# Mutations in an antibody Fv designed against a bacterial glutaredoxin-like protein

The target is a bacterial glutaredoxin-like protein, or possibly one domain of it.

Target sequence: MKPIALFTLPNCKWCKEVIFYLKSKNLKYNLIDLSKNKQALIDCQKHCSGAPVLLIGNKWICGFDKNKINKELGIK

Starting Fv: VH: EVKLLESGGGLVQPGGSLKLSCAASGFTFSDSLMNWVRQAPGKGLEWIGEISEDGKHKNYTPSLKDKFIISRDNAKNTLYLQMIKVRSEDTALYYCVRDPVKPKADVSWGQGTLVTVSA VL: QAVVTQESALTTSPGETVTLTCRSSTGAVTTSHGANWVQEKPDHLFTGLIGGTSYRAPGVPARFSGSLIGDKAALTITGAQTEDEAIYFCALKGFSGEVFGGGTKLTVL

This is the structural model for those sequences.
Amino acid sequence: MKPIALFTLPNCKWCKEVIFYLKSKNLKYNLIDLSKNKQALIDCQKHCSGAPVLLIGNKWICGFDKNKINKELGIK
Amino acid sequence: EVKLLESGGGLVQPGGSLKLSCAASGFTFSDSLMNWVRQAPGKGLEWIGEISEDGKHKNYTPSLKDKFIISRDNAKNTLYLQMIKVRSEDTALYYCVRDPVKPKADVSWGQGTLVTVSA
Amino acid sequence: QAVVTQESALTTSPGETVTLTCRSSTGAVTTSHGANWVQEKPDHLFTGLIGGTSYRAPGVPARFSGSLIGDKAALTITGAQTEDEAIYFCALKGFSGEVFGGGTKLTVL
């Protein structure tokens, strides 16, 4: 199973939707609150322009992009 | 029917303070993320900040941090904006804005309250 | 902070389809930016049209639609009407909060 990091902000509705989706698939993930982690925010800003951000294995995914998430996790 | 009514605007001297209110009705106020937005004369829109449904998380435009305090009273269905040490560039119409709650958007704007900062 | 860019002005005619765009200086606009479109009419009357990129607010005419086109958010008016003459603002939510574009003045002749 590829590791999943989920980067979130407070007041992020799409972050809640991603969390719900991952839980509905019984997937484990590491949650990183960007409001409390400056280096993680800097790293996310190199790849994306807003939350949520996922890092699945070595692939950065910007936003709740279900097709890209499913592709990286082998979900049909 | 969603209604947002701002009040508390008026004339204020530079260095003064002012607290704006927004009375909300027609929706479950405590389930909505709320925003303040302003428009200075002859200018476009500027997002001031937001406050979470339960009031615990606030976020502001970085240049406006420490100039404004957003708060809410869910028992009174009221959103607040405390303005601190106002300057002439804070002259604007101030709007209360409800964020979309679910996949179906319900973006609602108040009519605004005018704050005039002059010596 | 991101800069959000819109066309400053567009002209269309009644019955025509017109598309307004909204670009971010930080890269491609995605659904996570939750693009909001708001209409301003005289005097400072704001009506929310589209939230969450594509969700039309209740009571907004069906001729208004929101989408992503390429790297931009887009507001499309299919069959423009004379009452659609207005200023249209988009807003995008990024890491540091929400940013409005400068607005597009739409003229319907």

The site includes the loop around Asn11 and Lys13, the helix bearing Trp14, a patch between Leu34 and Val53, and the stretch from Cys62 to Asp65. Antibody residues are marked HC (heavy chain) or LC (light chain) and numbered sequentially along each chain; unmarked residues are the target's. Every structure and binding outcome here is computed rather than measured. Each mutant is made from, and compared with, the best design so far.

## The Asn11 loop and the surface near Gly63

HC Glu50Ala with LC Ser32Tyr is predicted to destabilize the complex greatly. In the starting design, HC Glu50 hydrogen-bonds to Asn11 and LC Ser32 rests against Gly63. Alanine cannot make that bond and tyrosine may crowd the glycine, but the mutant has no reliable pose to test either idea.

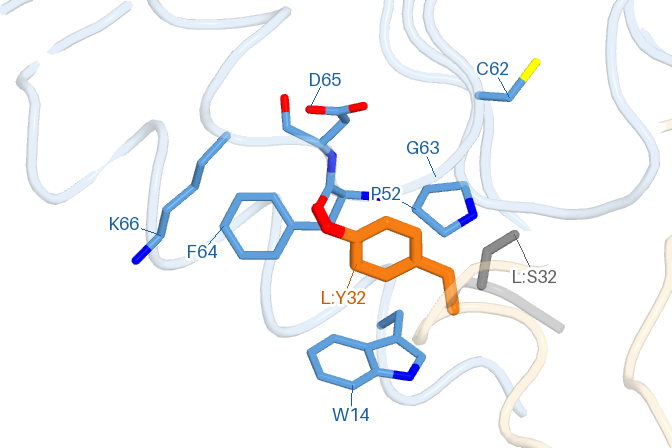
LC Ser32Tyr near Gly63 and Phe64, with the old side chain gray, the new one orange and target residues blue. Each close-up shows one of several predicted models, with close polar atoms joined by dashes; the description keeps to bonds found in a majority of the models.

HC Glu50Lys with LC Ser32Val is far less likely to bind, by the model, and its placement is uncertain. Lysine reverses the charge beside Asn11, while valine replaces a small hydroxyl side chain with a branched, nonpolar one. Either could be responsible.

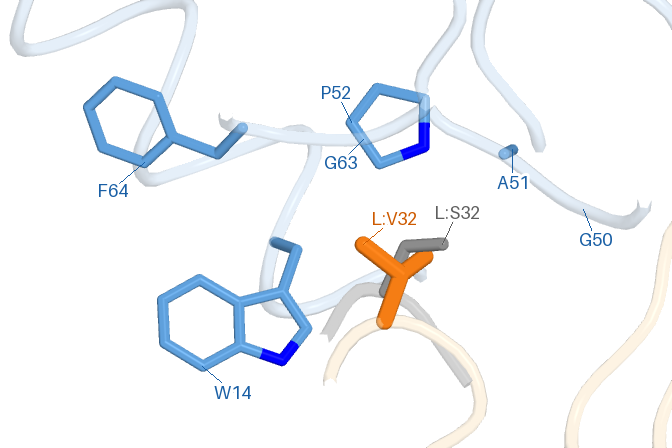
LC Ser32Val near Gly50, Pro52 and Gly63.

HC Pro100Lys with LC Lys93Arg leaves predicted binding about unchanged. The backbone hydrogen bond from HC Pro100 to Lys13 disappears, as does the bond from LC Lys93 to the Asn11 backbone. A new salt bridge between HC Asp99 and Lys13 may compensate.

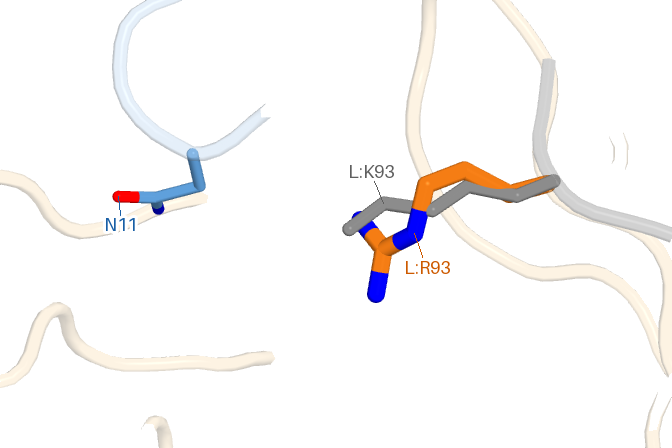
LC Lys93Arg near Asn11.

For HC His57Met with LC Lys93Asn, the predicted effect is strongly negative. HC His57 originally lies against Pro10, and both replaced residues hydrogen-bond with Asn11. Weakening two holds on one loop is a plausible cause, although the model cannot place this mutant reliably.

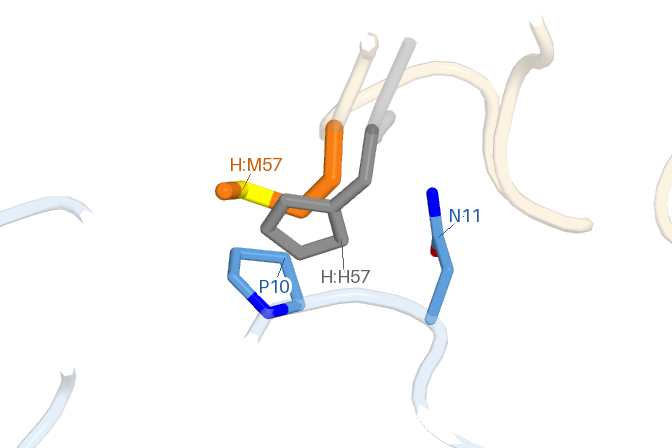
HC His57Met beside Pro10 and Asn11.

HC Ser52Asn with LC Thr31Tyr is computed to be roughly neutral. HC Asn52 stays peripheral, while the tyrosine replaces a glancing contact with packing along Gly63, Phe64 and Asp65. The pose shifts: HC Asp99 gains a salt bridge to Lys13, but LC His33 loses its bond to Ser49, and LC Phe95 leaves Cys48 and Val53. These changes may cancel, and the starting design remains the best design so far.

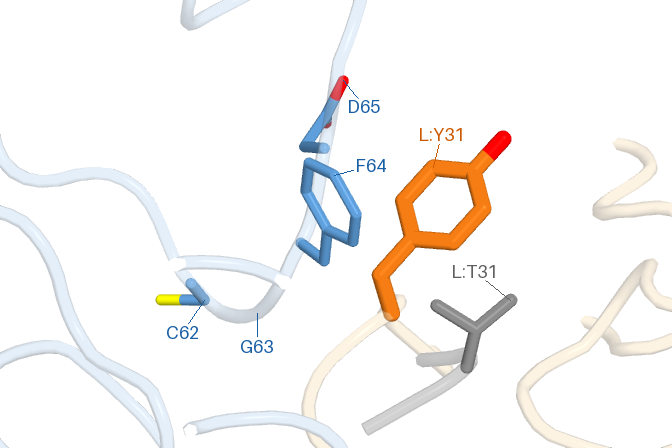
LC Thr31Tyr beside Gly63, Phe64 and Asp65.

## Ser49 and the neighboring hydrophobic patch

LC Ser32Tyr with LC Phe95Asp gives a large predicted loss, with no dependable pose. LC Phe95, in CDR-L3, normally nestles among residues including Leu34, Leu41, Cys44, Ala51 and Val53. Burying a carboxylate there should be costly, though the tyrosine may also contribute.

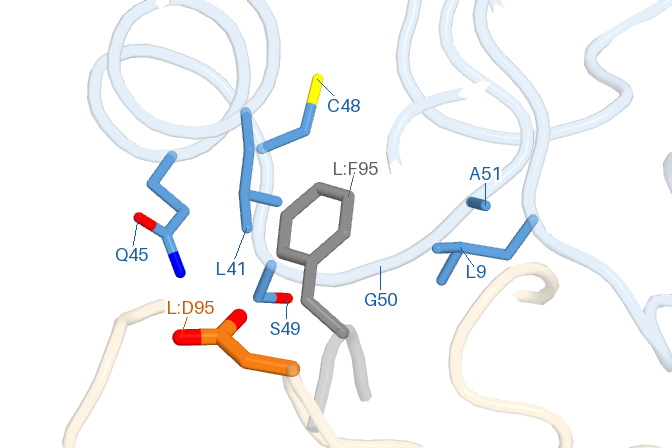
LC Phe95Asp, overlaid on the earlier pose, near Leu41, Gln45 and Ala51.

HC Asp99Glu with LC Gly94Phe is predicted to stabilize the complex, and both mutations are carried forward. The new ring lies against Ser49, which glycine only grazed, and Ser49 gains hydrogen bonds to LC Thr26 and the LC Phe95 backbone. HC Glu99, like the aspartate, scarcely reaches Lys13. The new contacts cluster around Ser49, but neither mutation is tested alone.

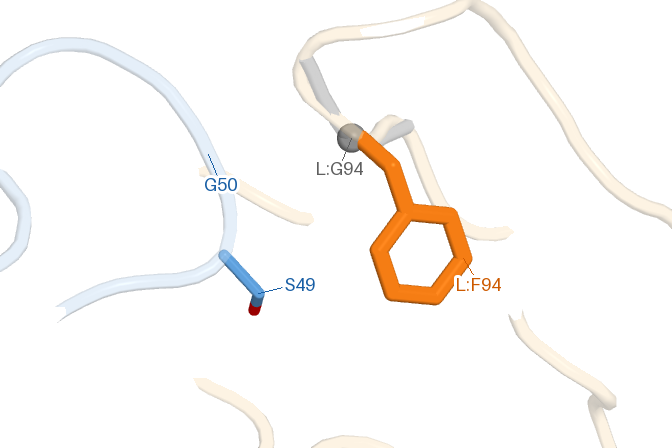
LC Gly94Phe beside Ser49 and Gly50.

LC Thr31Glu with LC His33Asn brings a predicted gain and becomes the best design so far. LC residue 31 moves from Trp14 to Gly63, while the smaller LC Asn33 keeps the hydrogen bond to Ser49. LC Thr26 lets go of Ser49, but LC Thr30 reaches Cys62 and LC Ser32 bonds to the Gly50 backbone. Together, the mutations appear to seat CDR-L1 better.

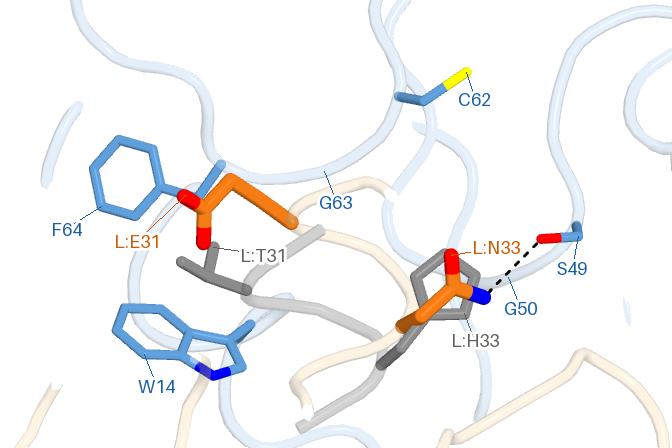
LC Thr31Glu and LC His33Asn among Trp14, Ser49 and Gly63.

LC Ser32Arg with LC Phe95Met is computed to be highly unfavorable, and no trustworthy pose emerges. Arginine is probably too large for the serine's place against Gly50 and Cys62. Methionine is hydrophobic, but may fill the Leu41 patch less well than a rigid ring.

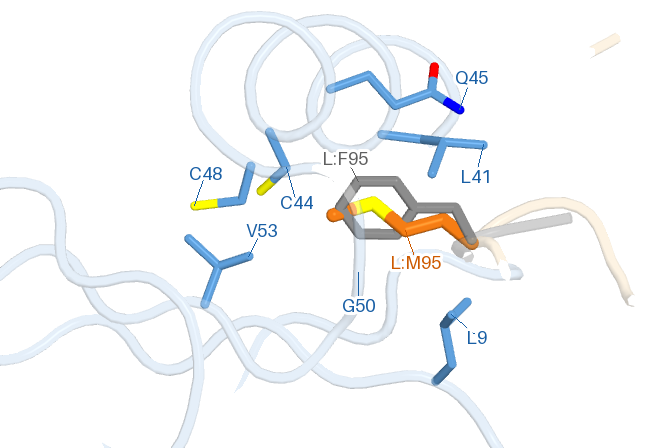
LC Phe95Met among Leu41, Cys44 and Val53.

## Lys13, Trp14 and CDR-L1

LC Gly34Phe makes the Fv more likely to bind, by the model, and is kept. Glycine makes no lasting contact, whereas phenylalanine lies against Lys13 and Trp14, whose aliphatic stem and indole ring plausibly suit an aromatic partner. Nearby, HC Pro100 gains a backbone hydrogen bond to Lys13, LC Lys93 meets the same residue, and LC Ser32 reaches Ala51.

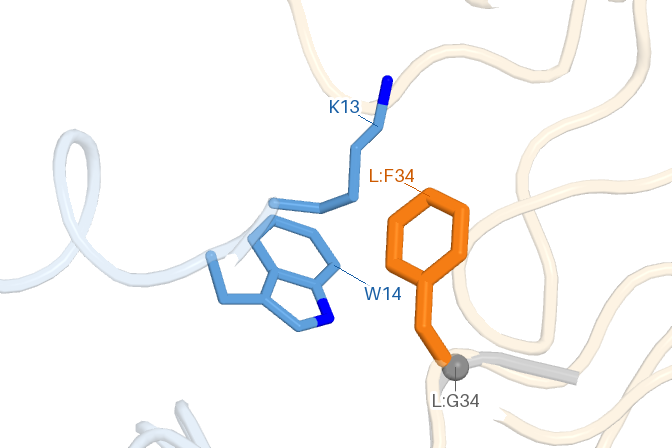
LC Gly34Phe beside Lys13 and Trp14.

LC Asn33His with LC Ser96Gly produces a large predicted loss. Histidine still bonds to Ser49, and LC residue 96 has no persistent contact in either form, so local contacts explain little. Although LC Thr26 returns to Ser49, LC Thr30 and LC Glu31 lose contacts from Cys62 to Phe64. A bulkier histidine or a more flexible CDR-L3 might unseat CDR-L1.

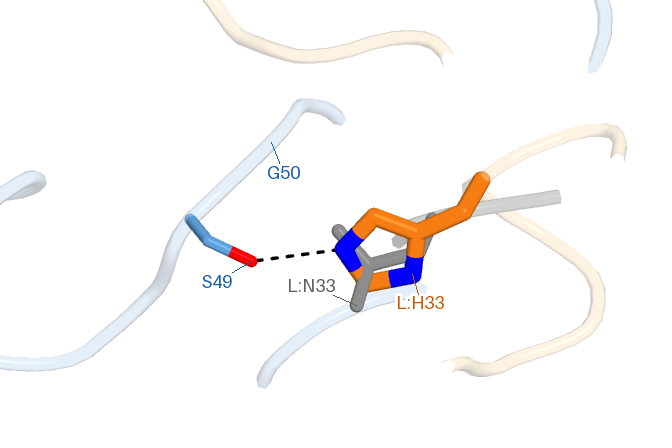
LC Asn33His beside Ser49 and Gly50.

HC Pro103Asp with LC Tyr55Lys has little predicted effect and is not kept. Both original residues touch Trp14, the proline also meets Lys13 and Glu17, and neither replacement holds a contact. HC Pro100 also loses its bond to Lys13. New contacts with Lys13, a salt bridge from LC Glu98 and packing by HC Lys104, may offset these losses.

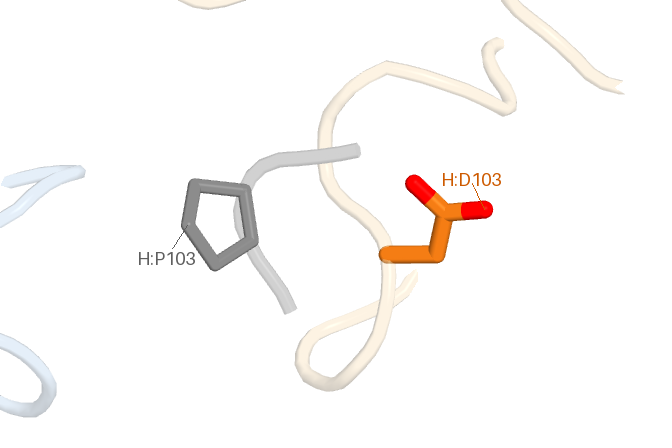
HC Pro103Asp, with the earlier binder overlaid on the new pose and no target residue near enough to draw.

LC Phe34Trp with LC Gly52Ser is predicted to destabilize the complex. Tryptophan retains the Lys13 and Trp14 contacts, adds Cys12 and bonds to the Ala51 backbone, while the serine gains a bond to Trp14. However, LC Glu31 leaves Phe64 and Asp65, and LC Ser32 leaves Ala51. The added bulk may buy local contacts at the expense of the rest of CDR-L1.

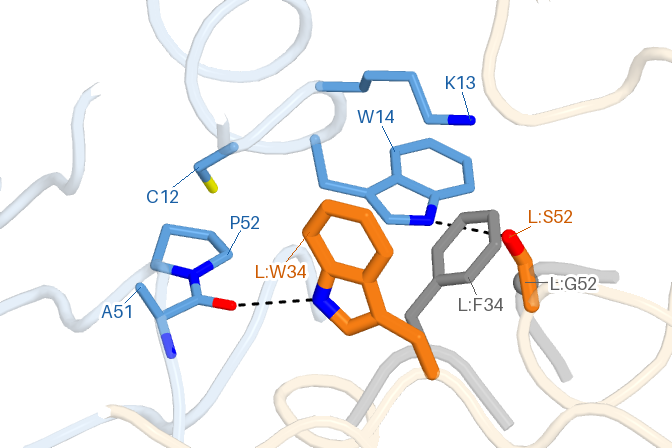
LC Phe34Trp and LC Gly52Ser near Cys12, Lys13, Trp14 and Ala51.

## Polar contacts at Asn11, Glu17 and Phe64

HC Glu50Tyr is computed to be very unfavorable. Tyrosine still touches Asn11 but loses the hydrogen bond, and the HC His57 backbone bond to Asn11 goes too, along with LC Glu31 contacts to Phe64 and Asp65. Asn11 appears to need a well-placed acceptor, which also fits the alanine and lysine mutants.

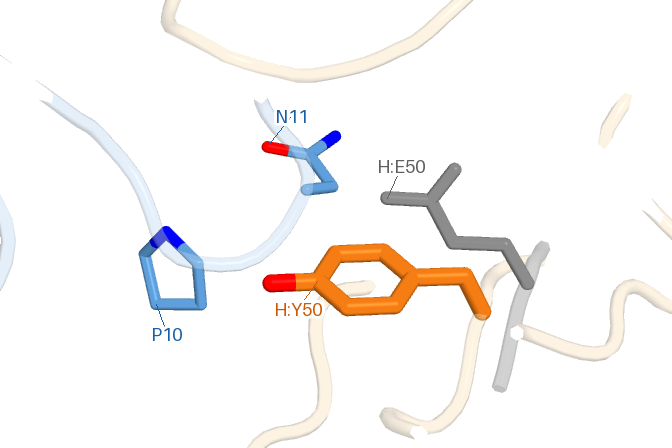
HC Glu50Tyr beside Pro10 and Asn11.

With HC Glu99Val and HC Lys102Arg, the Fv is about as likely to bind, by the model, and the pair is not adopted. Both original residues only brush Lys13. Valine now lies against it, and arginine forms a salt bridge with Glu17. Lys13 also gains LC Glu98 as a partner but loses HC Pro100 and LC Lys93. The new salt bridges may do little more than repay the cost of shedding water.

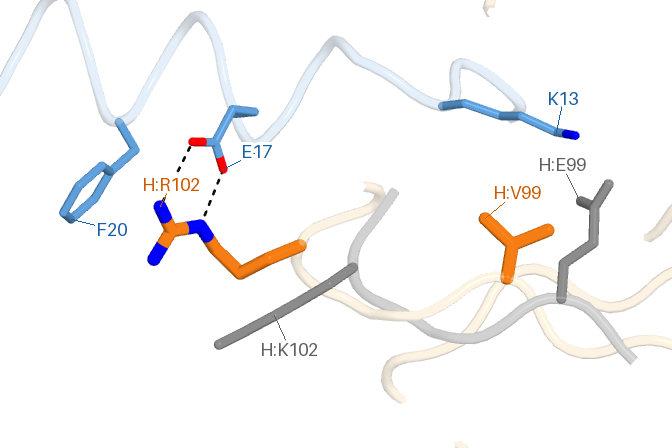
HC Lys102Arg and HC Glu99Val near Lys13, Glu17 and Phe20.

For LC Glu31Thr, a return to the starting residue, the predicted effect is strongly negative. In the best design so far, glutamate lies along Gly63, Phe64 and Asp65; threonine instead hydrogen-bonds with Trp14 and the Phe64 backbone. LC Ser32 loses Cys62, LC Lys93 loses Lys13, and HC His57 loses its bond to Asn11. The longer glutamate may help hold the wider interface in register.

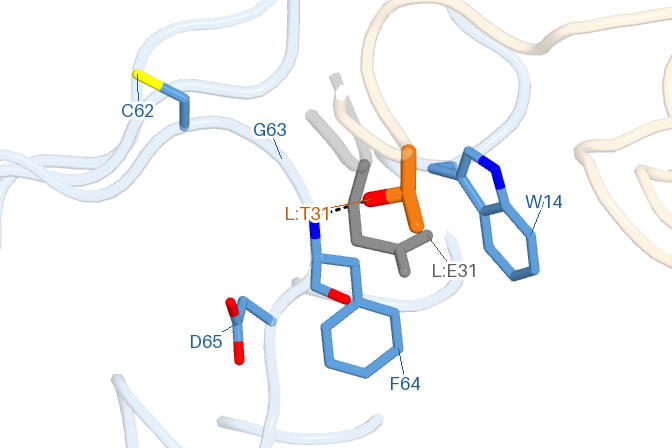
LC Glu31Thr among Trp14, Gly63, Phe64 and Asp65.

## The whole interface

The best design overall carries HC Asp99Glu, LC Thr31Glu, LC His33Asn, LC Gly34Phe and LC Gly94Phe. By the model, it is far more likely to bind than the starting Fv, and its interface is predicted with confidence.

Final Fv: VH: EVKLLESGGGLVQPGGSLKLSCAASGFTFSDSLMNWVRQAPGKGLEWIGEISEDGKHKNYTPSLKDKFIISRDNAKNTLYLQMIKVRSEDTALYYCVREPVKPKADVSWGQGTLVTVSA VL: QAVVTQESALTTSPGETVTLTCRSSTGAVTESNFANWVQEKPDHLFTGLIGGTSYRAPGVPARFSGSLIGDKAALTITGAQTEDEAIYFCALKFFSGEVFGGGTKLTVL

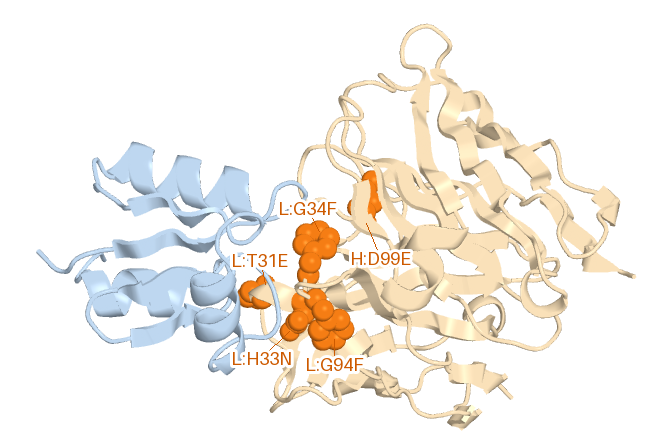
The final complex, with the target pale blue, the binder pale orange and side chains that differ from the start as orange spheres.

The predictions favor a hydrogen-bond acceptor, HC Glu50, at Asn11; a long polar side chain, LC Glu31, along Gly63 to Asp65; and a phenyl ring, LC Phe34, against Lys13 and Trp14. Single mutations support all three. Paired mutations suggest, less directly, keeping aromatic LC Phe95 in the hydrophobic patch, LC Phe94 and compact, polar LC Asn33 at Ser49, small LC Ser32 at Gly50, and HC His57 by Pro10.

They argue against removing hydrogen bonds from HC Glu50 to Asn11, enlarging LC Ser32, replacing the LC Phe95 ring, or adding bulk that draws CDR-L1 away from Cys62 to Asp65. CDR-H3 tolerates the substitutions tried, but mutants with extra salt bridges to Lys13 or Glu17 show no clear predicted gain.